# Editing an antibody Fv against a viral Bro-N domain

The target was the Bro-N domain of the putative Bro-N domain-containing protein 201R from Invertebrate iridescent virus 6.

Target sequence: LINLKDCKEYMTITINGNEHQIKLAGIIEDPYFCGKDVCTILGYKDKEQALRKRVKSKHKKSLSELFEKKLPVVTTGNFFLGTQNELSYHEGKSIYINEPGLYNLIMSSEAPFAEQFQDMVYEKILPSIRKYG

Starting Fv: VH: EVQLVESGGGLVQPGRSLRLSCTASGFTFDDYFMSWVRQAPGKGLEWVAEIWNKDNVRHTEYAESVKGRFTISRDDSKSIVYLQMNSLRTEDTALYYCTRIDEEEDERTEDSYVYMDVWGKGTTVTVSS VL: DIQMTQSPSSVSASVGDRVTITCRASQSISGFLNWYQQKPGKAPKLLIYAASKLQSGVPSRFSGSGSGTDFTLTISSLQPEDFASYFCQQSYLLPLTFGGGTKVEME

Folding the sequences together gives this model.
């Protein structure tokens, strides 16, 4: 249901025939996802509250922090690398979440498609890991 | 009512240190960015440093003229923002204001318009031999 | 860094006059501009944010306009309490920067 293969500029996912885009940063081994994009897709009404309550500080970074580490940063219509391009104040405030943060938002969501993912994790993935390692 | 009260200013010799404090009241301190802005006698305004709120990982930024010498920090449990000023120079002489930074977000563009909506009365720092 | 240039540096005006202050940014800052008023011996006070939005409690005789690099603050009918210095400030890039100020004085 959720396709995480495209970790370059943004990823596109399709839910009930509708396409959604999630801005990305980082690398395949340590991907970061635009927190507001994820919250929008998952139907959180108060996106700042969801990010505050559901994502641990160690699982989120501001875009300013990611930019200082010279990781690839993708914003609407722009691509930033290193310290050669300036990041606007408002862009730098955006919160990006890593993979554990993403999963916490999904597992906390009441959206029907998130519920399908939750059920798969609870009923199939975790039991399989427990049984077979 | 919303208030910011600065303290800790004074007369010091070049090379010495001072620590400014700004005590906030009347609002949910944890939610706001805070900054220091200074004004040399008879001069304009200069942004010095800012510290973001808890949700934005308390990121700090500094003016180039003070980077490496000044440190901004906050104690959310006490609603205080600090400015530790080391290696003071005569050009640091100014009235130092504590400010609250508020924002309005445009939902379509994700633009965040920030502005300093509350200012303290300031505390004077004089660096003179 | 973004340089903010205000003009004029001072203006002599009478109560009832229309006063216009301009602010120019060294690069586009879209609508990320604020205006502050400062009376002698007092802290600055926010008047306008996002180029044109009045802060709560600010009289409607104050208005702001502009986008990109050129911005104006207008006082439609100057009042005695409006004699003060006015500063623009951009919030598009860090470091945040202020204009040099415009002093509005009597006569």
């Amino acid at each position: 249901l959720i396709n995480l293969k495209d970790c370059k500029e943004y990823m596109t996912i399709t839910i009930n025939g509708n396409e959604h885009q999630i801005k990305l940063a980082g690398i395949i081994e340590d991907p970061y996802f635009c927190g507001k994009d994820v919250c929008t897709i998952l139907g959180y009404k108060d996106k700042e509250q969801a990010l505050r309550k559901r994502v641990k500080s160690k699982h989120k970074k501001s875009l300013s922090e990611l930019f200082e580490k010279k990781l690839p940063v993708v914003t609407t219509g722009n691509f930033f690398l290193g310290t050669q391009n300036e990041l606007s104040y408002h862009e730098g405030k955006s919160i990006y979440i890593n993979e554990p943060g993403l999963y916490n938002l999904i597992m906390s969501s009441e959206a029907p498609f998130a519920e399908q993912f939750q059920d798969m994790v609870y009923e199939k993935i975790l039991p399989s890991i427990r049984k077979y390692g | 009512e919303v208030q910011l009260v600065e303290s800790g200013g004074g007369l010091v010799q070049p090379g010495r240190s001072l620590r400014l404090s700004c005590t906030a009241s009347g609002f949910t301190f944890d939610d706001y960015f805070m900054s220091w802005v200074r004004q040399a006698p008879g001069k304009g305004l200069e942004w010095v440093a800012e510290i973001w709120n808890k949700d934005n990982v308390r990121h700090t930024e500094y003016a180039e003229s003070v980077k490496g010498r000044f440190t901004i920090s906050r104690d959310d449990s006490k609603s205080i923002v600090y400015l530790q000023m080391n290696s003071l120079r005569t050009e640091d002489t100014a009235l130092y204001y504590c400010t609250r930074i508020d924002e309005e977000e445009d939902e379509r563009t994700e633009d965040s318009y920030v502005y300093m909506d509350v200012w303290g009365k300031g505390t004077t720092v004089t660096v003179s031999s | 860094d973004i340089q903010m240039t205000q003009s004029p540096s001072s203006v002599s005006a009478s109560v009832g006059d229309r006063v216009t202050i301009t602010c120019r940014a060294s690069q586009s800052i879209s609508g990320f501009l604020n205006w502050y008023q400062q009376k002698p011996g007092k802290a600055p006070k926010l008047l306008i944010y996002a180029a044109s939005k009045l802060q709560s409690g600010v009289p409607s005789r104050f208005s702001g306009s502009g986008s990109g690099t050129d911005f104006t603050l207008t006082i439609s009918s100057l009042q005695p309490e409006d004699f003060a210095s006015y500063f623009c400030q951009q919030s598009y890039l860090l470091p945040l920067t202020f204009g040099g100020g415009t002093k509005v004085e009597m006569e």

Binder residues carry the prefix H: (heavy chain) or L: (light chain), and target residues carry none. Numbering is sequential along each chain. All structures and binding effects described here were inferred by computation, not observed.

The site centred on a helical stretch bearing Tyr89, His90 and Lys93, with charged residues around it. Both antibody chains enclosed Tyr89, while Lys93 lay against heavy-chain aromatic rings and paired with H:Glu103. Each step edited the best design so far, called the template.

## Step 1: H:N56Y

H:Asn56, in CDR-H2, rested against Ile95. With tyrosine there, the design ranked about the same and was set aside. The ring reached Lys93 as well, but the added contact brought no evident benefit.

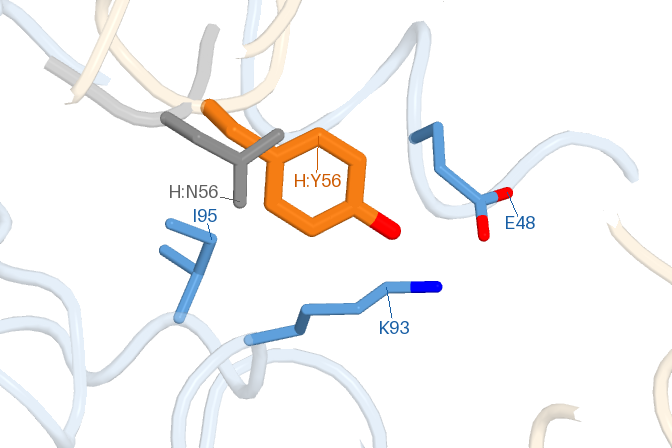
H:N56Y beside Glu48, Lys93 and Ile95, with the old side chain gray, the new one orange and target residues blue. Only one of the repeated predictions is pictured each time, with dashes for its possible hydrogen bonds; the text follows the consensus of the predictions, so the two can differ.

## Step 2: H:W52Q

H:Trp52, also in CDR-H2, spanned Ser62, Ser64, Tyr89, Gly92 and Lys93. Glutamine was predicted to improve binding and entered the template. It only grazed Tyr89 and Lys93, while H:His59 gained contact with Glu65. The loop may have settled differently, but the contacts do not explain the gain.

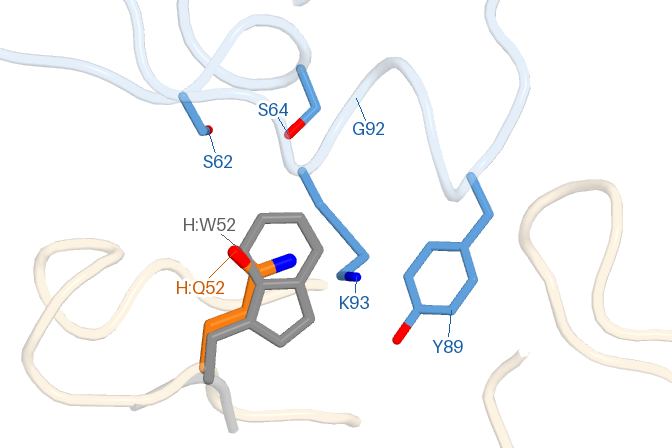
H:W52Q with Ser62, Ser64, Tyr89, Gly92 and Lys93.

## Step 3: L:L93H

L:Leu93, in CDR-L3, touched Glu86. The predicted effect of histidine was neutral, and leucine stayed. Histidine lay against Leu87 and Ser88 and hydrogen-bonded to the Leu87 backbone, apparently an even trade.

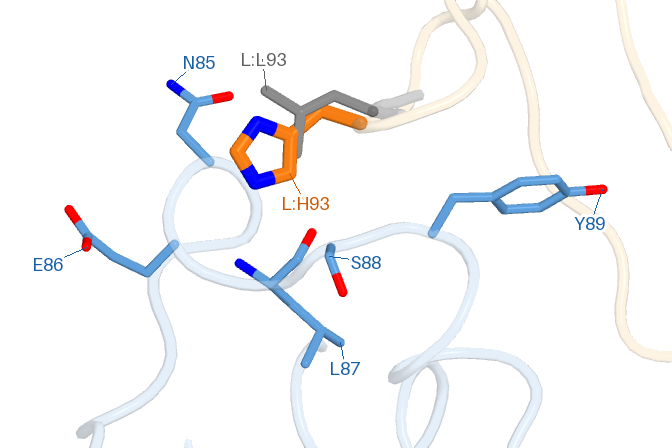
L:L93H beside the target stretch from Asn85 to Tyr89.

## Step 4: H:H59R + H:S112D + L:F32N

H:His59 hydrogen-bonded to Ser64 and touched Glu65, H:Ser112 bonded to Lys93, and L:Phe32 lay against His90. The modelled interaction got weaker, and the edits were dropped. H:Arg59 formed a salt bridge with Glu68, as did H:Asp112 with Lys36 and Lys93, but L:Asn32 made no lasting contact. The new ion pairs perhaps failed to repay the loss of aromatic packing and of the H:Glu105 bridge to Lys36.

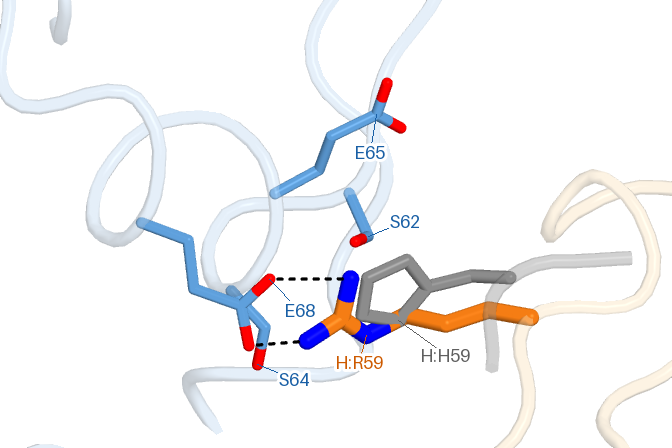
H:H59R with Ser62, Ser64, Glu65 and Glu68.

## Step 5: H:E110G

H:Glu110, in CDR-H3, only brushed His90. Glycine left predicted binding about level and was not adopted. It made equally little contact, suggesting that this side chain contributed little in this template.

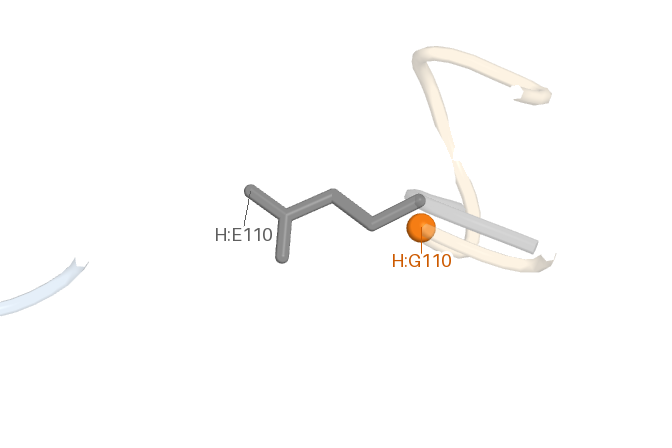
H:E110G, with no target residue near enough to be drawn.

## Step 6: H:Q52W + H:N56F

H:Gln52 skimmed Tyr89 and Lys93, while H:Asn56 touched Ile95 and hydrogen-bonded to the Lys93 backbone. The aromatic pair ranked alongside the template, which was retained. Tryptophan regained its broad footprint, and phenylalanine covered Ser62, Lys93 and Ile95. The extra packing may have been offset by loss of the backbone bond, which a phenyl ring cannot supply.

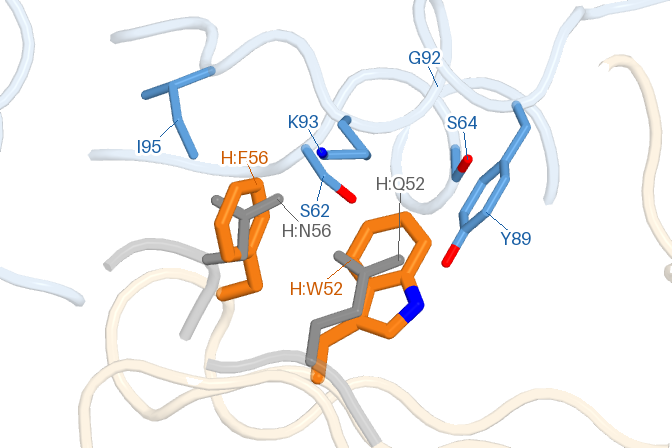
H:Q52W + H:N56F with Ser62, Ser64, Tyr89, Gly92, Lys93 and Ile95.

## Step 7: H:E50W + L:F32H + L:L96F

H:Glu50 hydrogen-bonded to Tyr89, L:Leu96 flanked the same ring, and L:Phe32 met His90. By the model, the variant was far less likely to bind, and it was discarded. No reliable pose emerged. Two larger rings may have crowded Tyr89 while removing its polar partner, though no single edit could be blamed.

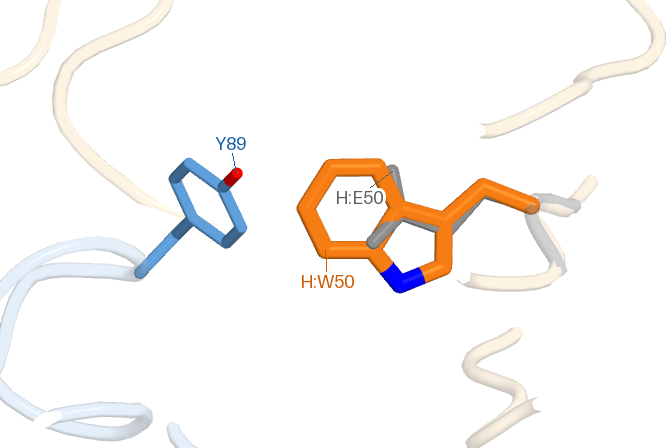
H:E50W near Tyr89, with the old binder laid onto the new pose.

## Step 8: H:D111I + H:V114M

In CDR-H3, H:Asp111 hydrogen-bonded to His90 and H:Val114 touched Tyr89. The modelled interaction got stronger, and both edits were carried forward. Isoleucine lay against His90 and methionine reached both Tyr89 and Lys93, although H:Ser112 lost its bond to Lys93. Broader nonpolar contact plausibly helped, but the two contributions were not separated.

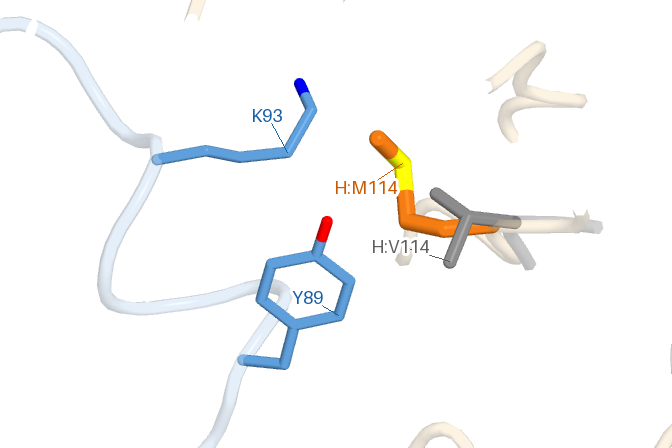
H:V114M with Tyr89 and Lys93.

## Step 9: H:E110Q + L:Y92T + L:L94V

H:Glu110 now paired with Lys47. L:Tyr92 rested on Ser88 and shared a backbone-to-backbone hydrogen bond with Tyr89, which L:Leu94 also touched. The predicted effect was strongly negative, so the template stood. The complex could not be modelled with confidence. Shrinking two CDR-L3 side chains may have undermined support for Ser88 and Tyr89, and the lost charge may also have mattered.

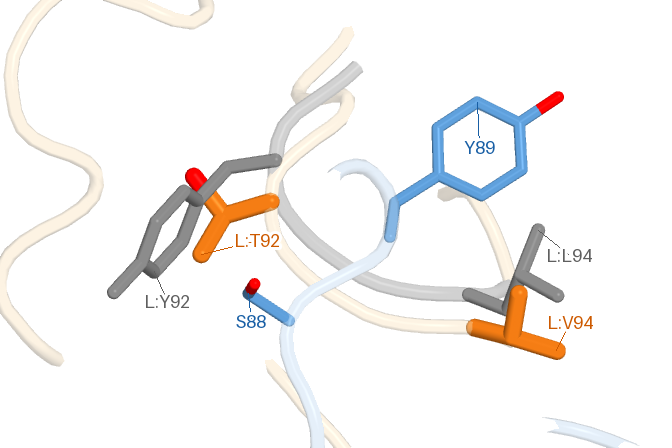
L:Y92T + L:L94V with Ser88 and Tyr89.

## Step 10: H:N56Y + H:V57H + L:L94F

H:Asn56 contacted Ile95 and the Lys93 backbone, H:Val57 touched Lys60, and L:Leu94 bordered Tyr89. This combination ranked better and became the template. H:Tyr56 covered Ser62, Lys93 and Ile95 and hydrogen-bonded to Lys93, while L:Phe94 stayed on Tyr89. H:His57 hydrogen-bonded to Ser57, Glu65 and the backbones of Ser57 and Lys60, and H:Asp55 switched its salt bridge from Arg52 to Lys60. Histidine both donates and accepts hydrogen bonds, which probably suited this polar patch, though the gain belonged to the edits jointly.

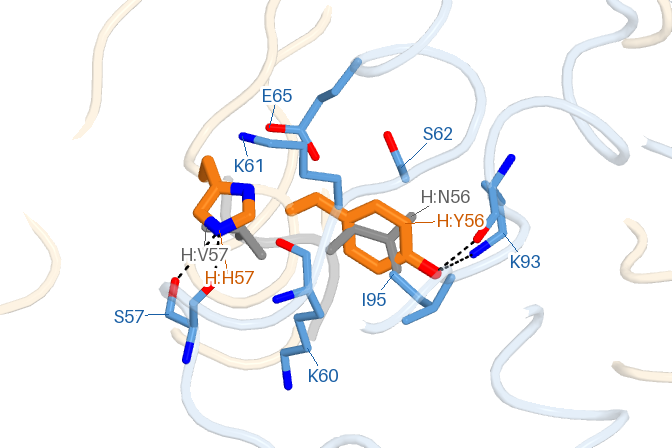
H:N56Y + H:V57H with Ser57, Lys60, Ser62, Glu65, Lys93 and Ile95.

## Step 11: H:D55Q + L:L93T + L:L96V

H:Asp55 paired with Lys60, L:Leu93 touched Glu86 and Ser88, and L:Leu96 met Tyr89. Predicted binding hardly moved, and none of the edits was kept. Glutamine hydrogen-bonded to Lys60, and threonine to Glu86 and the Leu87 backbone. These bonds may have compensated for the shorter valine losing touch with Tyr89.

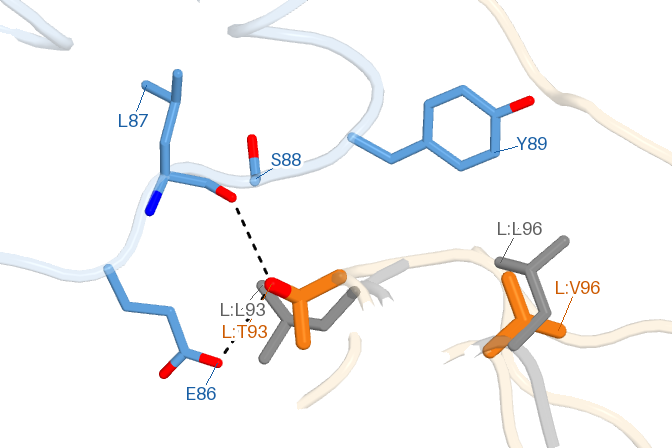
L:L93T + L:L96V with Glu86, Leu87, Ser88 and Tyr89.

## Step 12: H:I111E

H:Ile111 lay against His90. Glutamate ranked about equally, leaving the template unchanged. It kept the His90 contact, so the position did not seem to require a hydrophobic side chain.

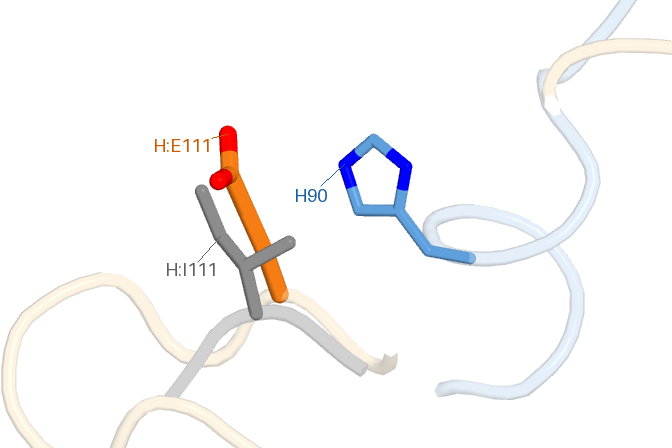
H:I111E beside His90.

## Step 13: H:H57V + H:M114V + L:F94L

H:His57 bonded to Ser57, Lys60 and Glu65, H:Met114 touched Tyr89 and Lys93, and L:Phe94 touched Tyr89. Restoring the starting residues was predicted to impair binding greatly, and the variant was rejected. H:Val114 and L:Leu94 still met Tyr89, whereas H:Val57 had no stable partner. Loss of the histidine network was a plausible cause, although it was not tested alone.

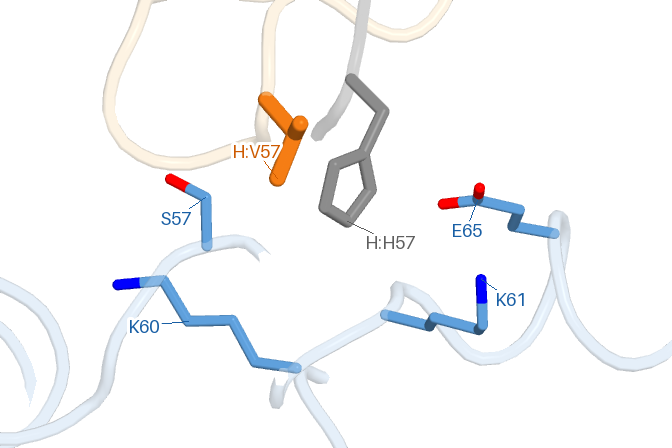
H:H57V with Ser57, Lys60, Lys61 and Glu65.

## Step 14: L:L93Y + L:F94I

L:Leu93 contacted Glu86 and Ser88, next to L:Phe94 on Tyr89. The modelled interaction was about as strong after the edits, and the template remained. Tyrosine lay along Leu87 and Ser88, and isoleucine kept the Tyr89 contact, suggesting that an aromatic ring was optional at L:94.

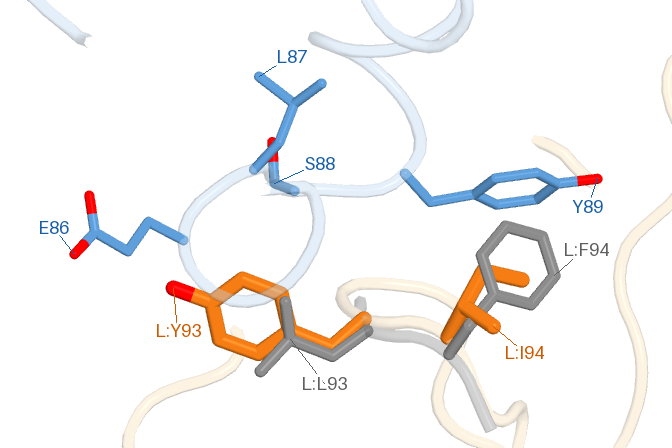
L:L93Y + L:F94I with Glu86, Leu87, Ser88 and Tyr89.

## Step 15: H:H57F + L:L93R + L:F94Y

H:His57 held its bonds to Ser57, Lys60 and Glu65, while L:Leu93 touched Glu86 and Ser88 and L:Phe94 met Tyr89. The variant ranked worse and was not retained. Arginine paired with Glu86, and tyrosine remained on Tyr89. H:Phe57 covered Lys60, Lys61, Ser62 and Glu65 without hydrogen bonds, hinting that bulk could not replace histidine's polarity, though the light-chain edits may have contributed.

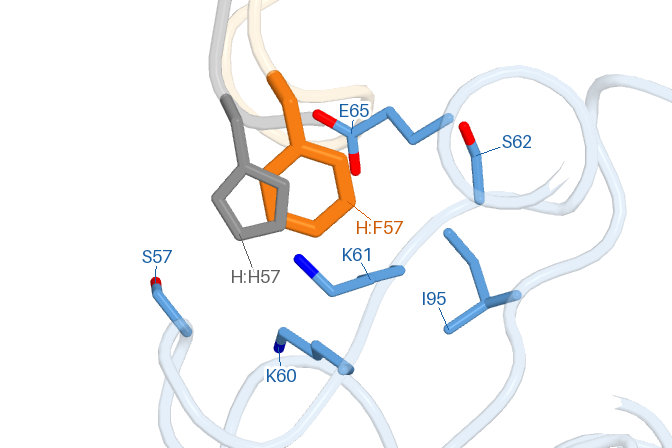
H:H57F with Ser57, Lys60, Lys61, Ser62, Glu65 and Ile95.

## Step 16: H:Q52W + H:I111E + H:M114P

H:Gln52 scarcely reached Tyr89, H:Ile111 touched His90, and H:Met114 spanned Tyr89 and Lys93. The predicted effect was slightly positive, and all three edits were kept. Tryptophan covered Ser64, Gly92 and Lys93, glutamate stayed on His90, and proline met Tyr89. H:Ser112 regained its bond to Lys93, while H:Asp55 lost Lys60. Added packing or a stiffer CDR-H3 might account for the small gain.

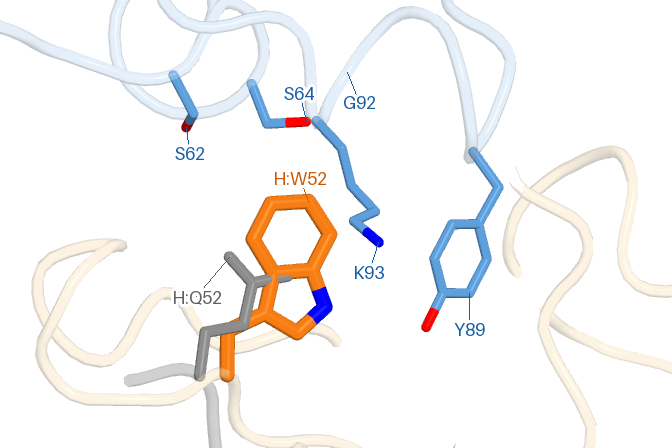
H:Q52W with Ser62, Ser64, Tyr89, Gly92 and Lys93.

## The resulting design

The design from step 16 was the best overall. It ranked far better than the start, with moderate confidence in its predicted interface. Its net edits were H:N56Y + H:V57H + H:D111E + H:V114P + L:L94F.

Final Fv: VH: EVQLVESGGGLVQPGRSLRLSCTASGFTFDDYFMSWVRQAPGKGLEWVAEIWNKDYHRHTEYAESVKGRFTISRDDSKSIVYLQMNSLRTEDTALYYCTRIDEEEDERTEESYPYMDVWGKGTTVTVSS VL: DIQMTQSPSSVSASVGDRVTITCRASQSISGFLNWYQQKPGKAPKLLIYAASKLQSGVPSRFSGSGSGTDFTLTISSLQPEDFASYFCQQSYLFPLTFGGGTKVEME

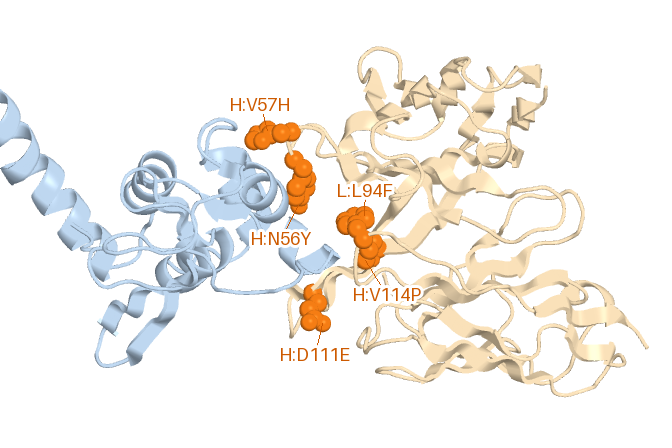
The whole final complex, with the target pale blue, the binder pale orange and side chains that differ from the start as orange spheres.

## What the target asks of a binder

The predictions favored an enclosed Tyr89, with a hydrogen bond from H:Glu50, a backbone bond from L:Tyr92 and nonpolar side chains at H:114, L:94 and L:96. L:Phe32 covered neighboring His90. Lys93 had aromatic packing from H:Phe33, H:Trp52 and H:Tyr56, and polar partners in H:Glu103 and H:Ser112.

Toward Ser57 and Glu65, the favored designs carried a hydrogen-bonding histidine at H:57, although that position was only ever edited in combination. The choice between glutamine and tryptophan at H:52 appeared to depend on context, whereas L:93 and H:111 accepted varied chemistry.

The predictions disfavored combinations that put larger rings at H:50 and L:96, shrank L:92 and L:94 together, or removed H:His57 or L:Phe32. Extra salt bridges or a wider footprint did not in themselves ensure stronger predicted binding.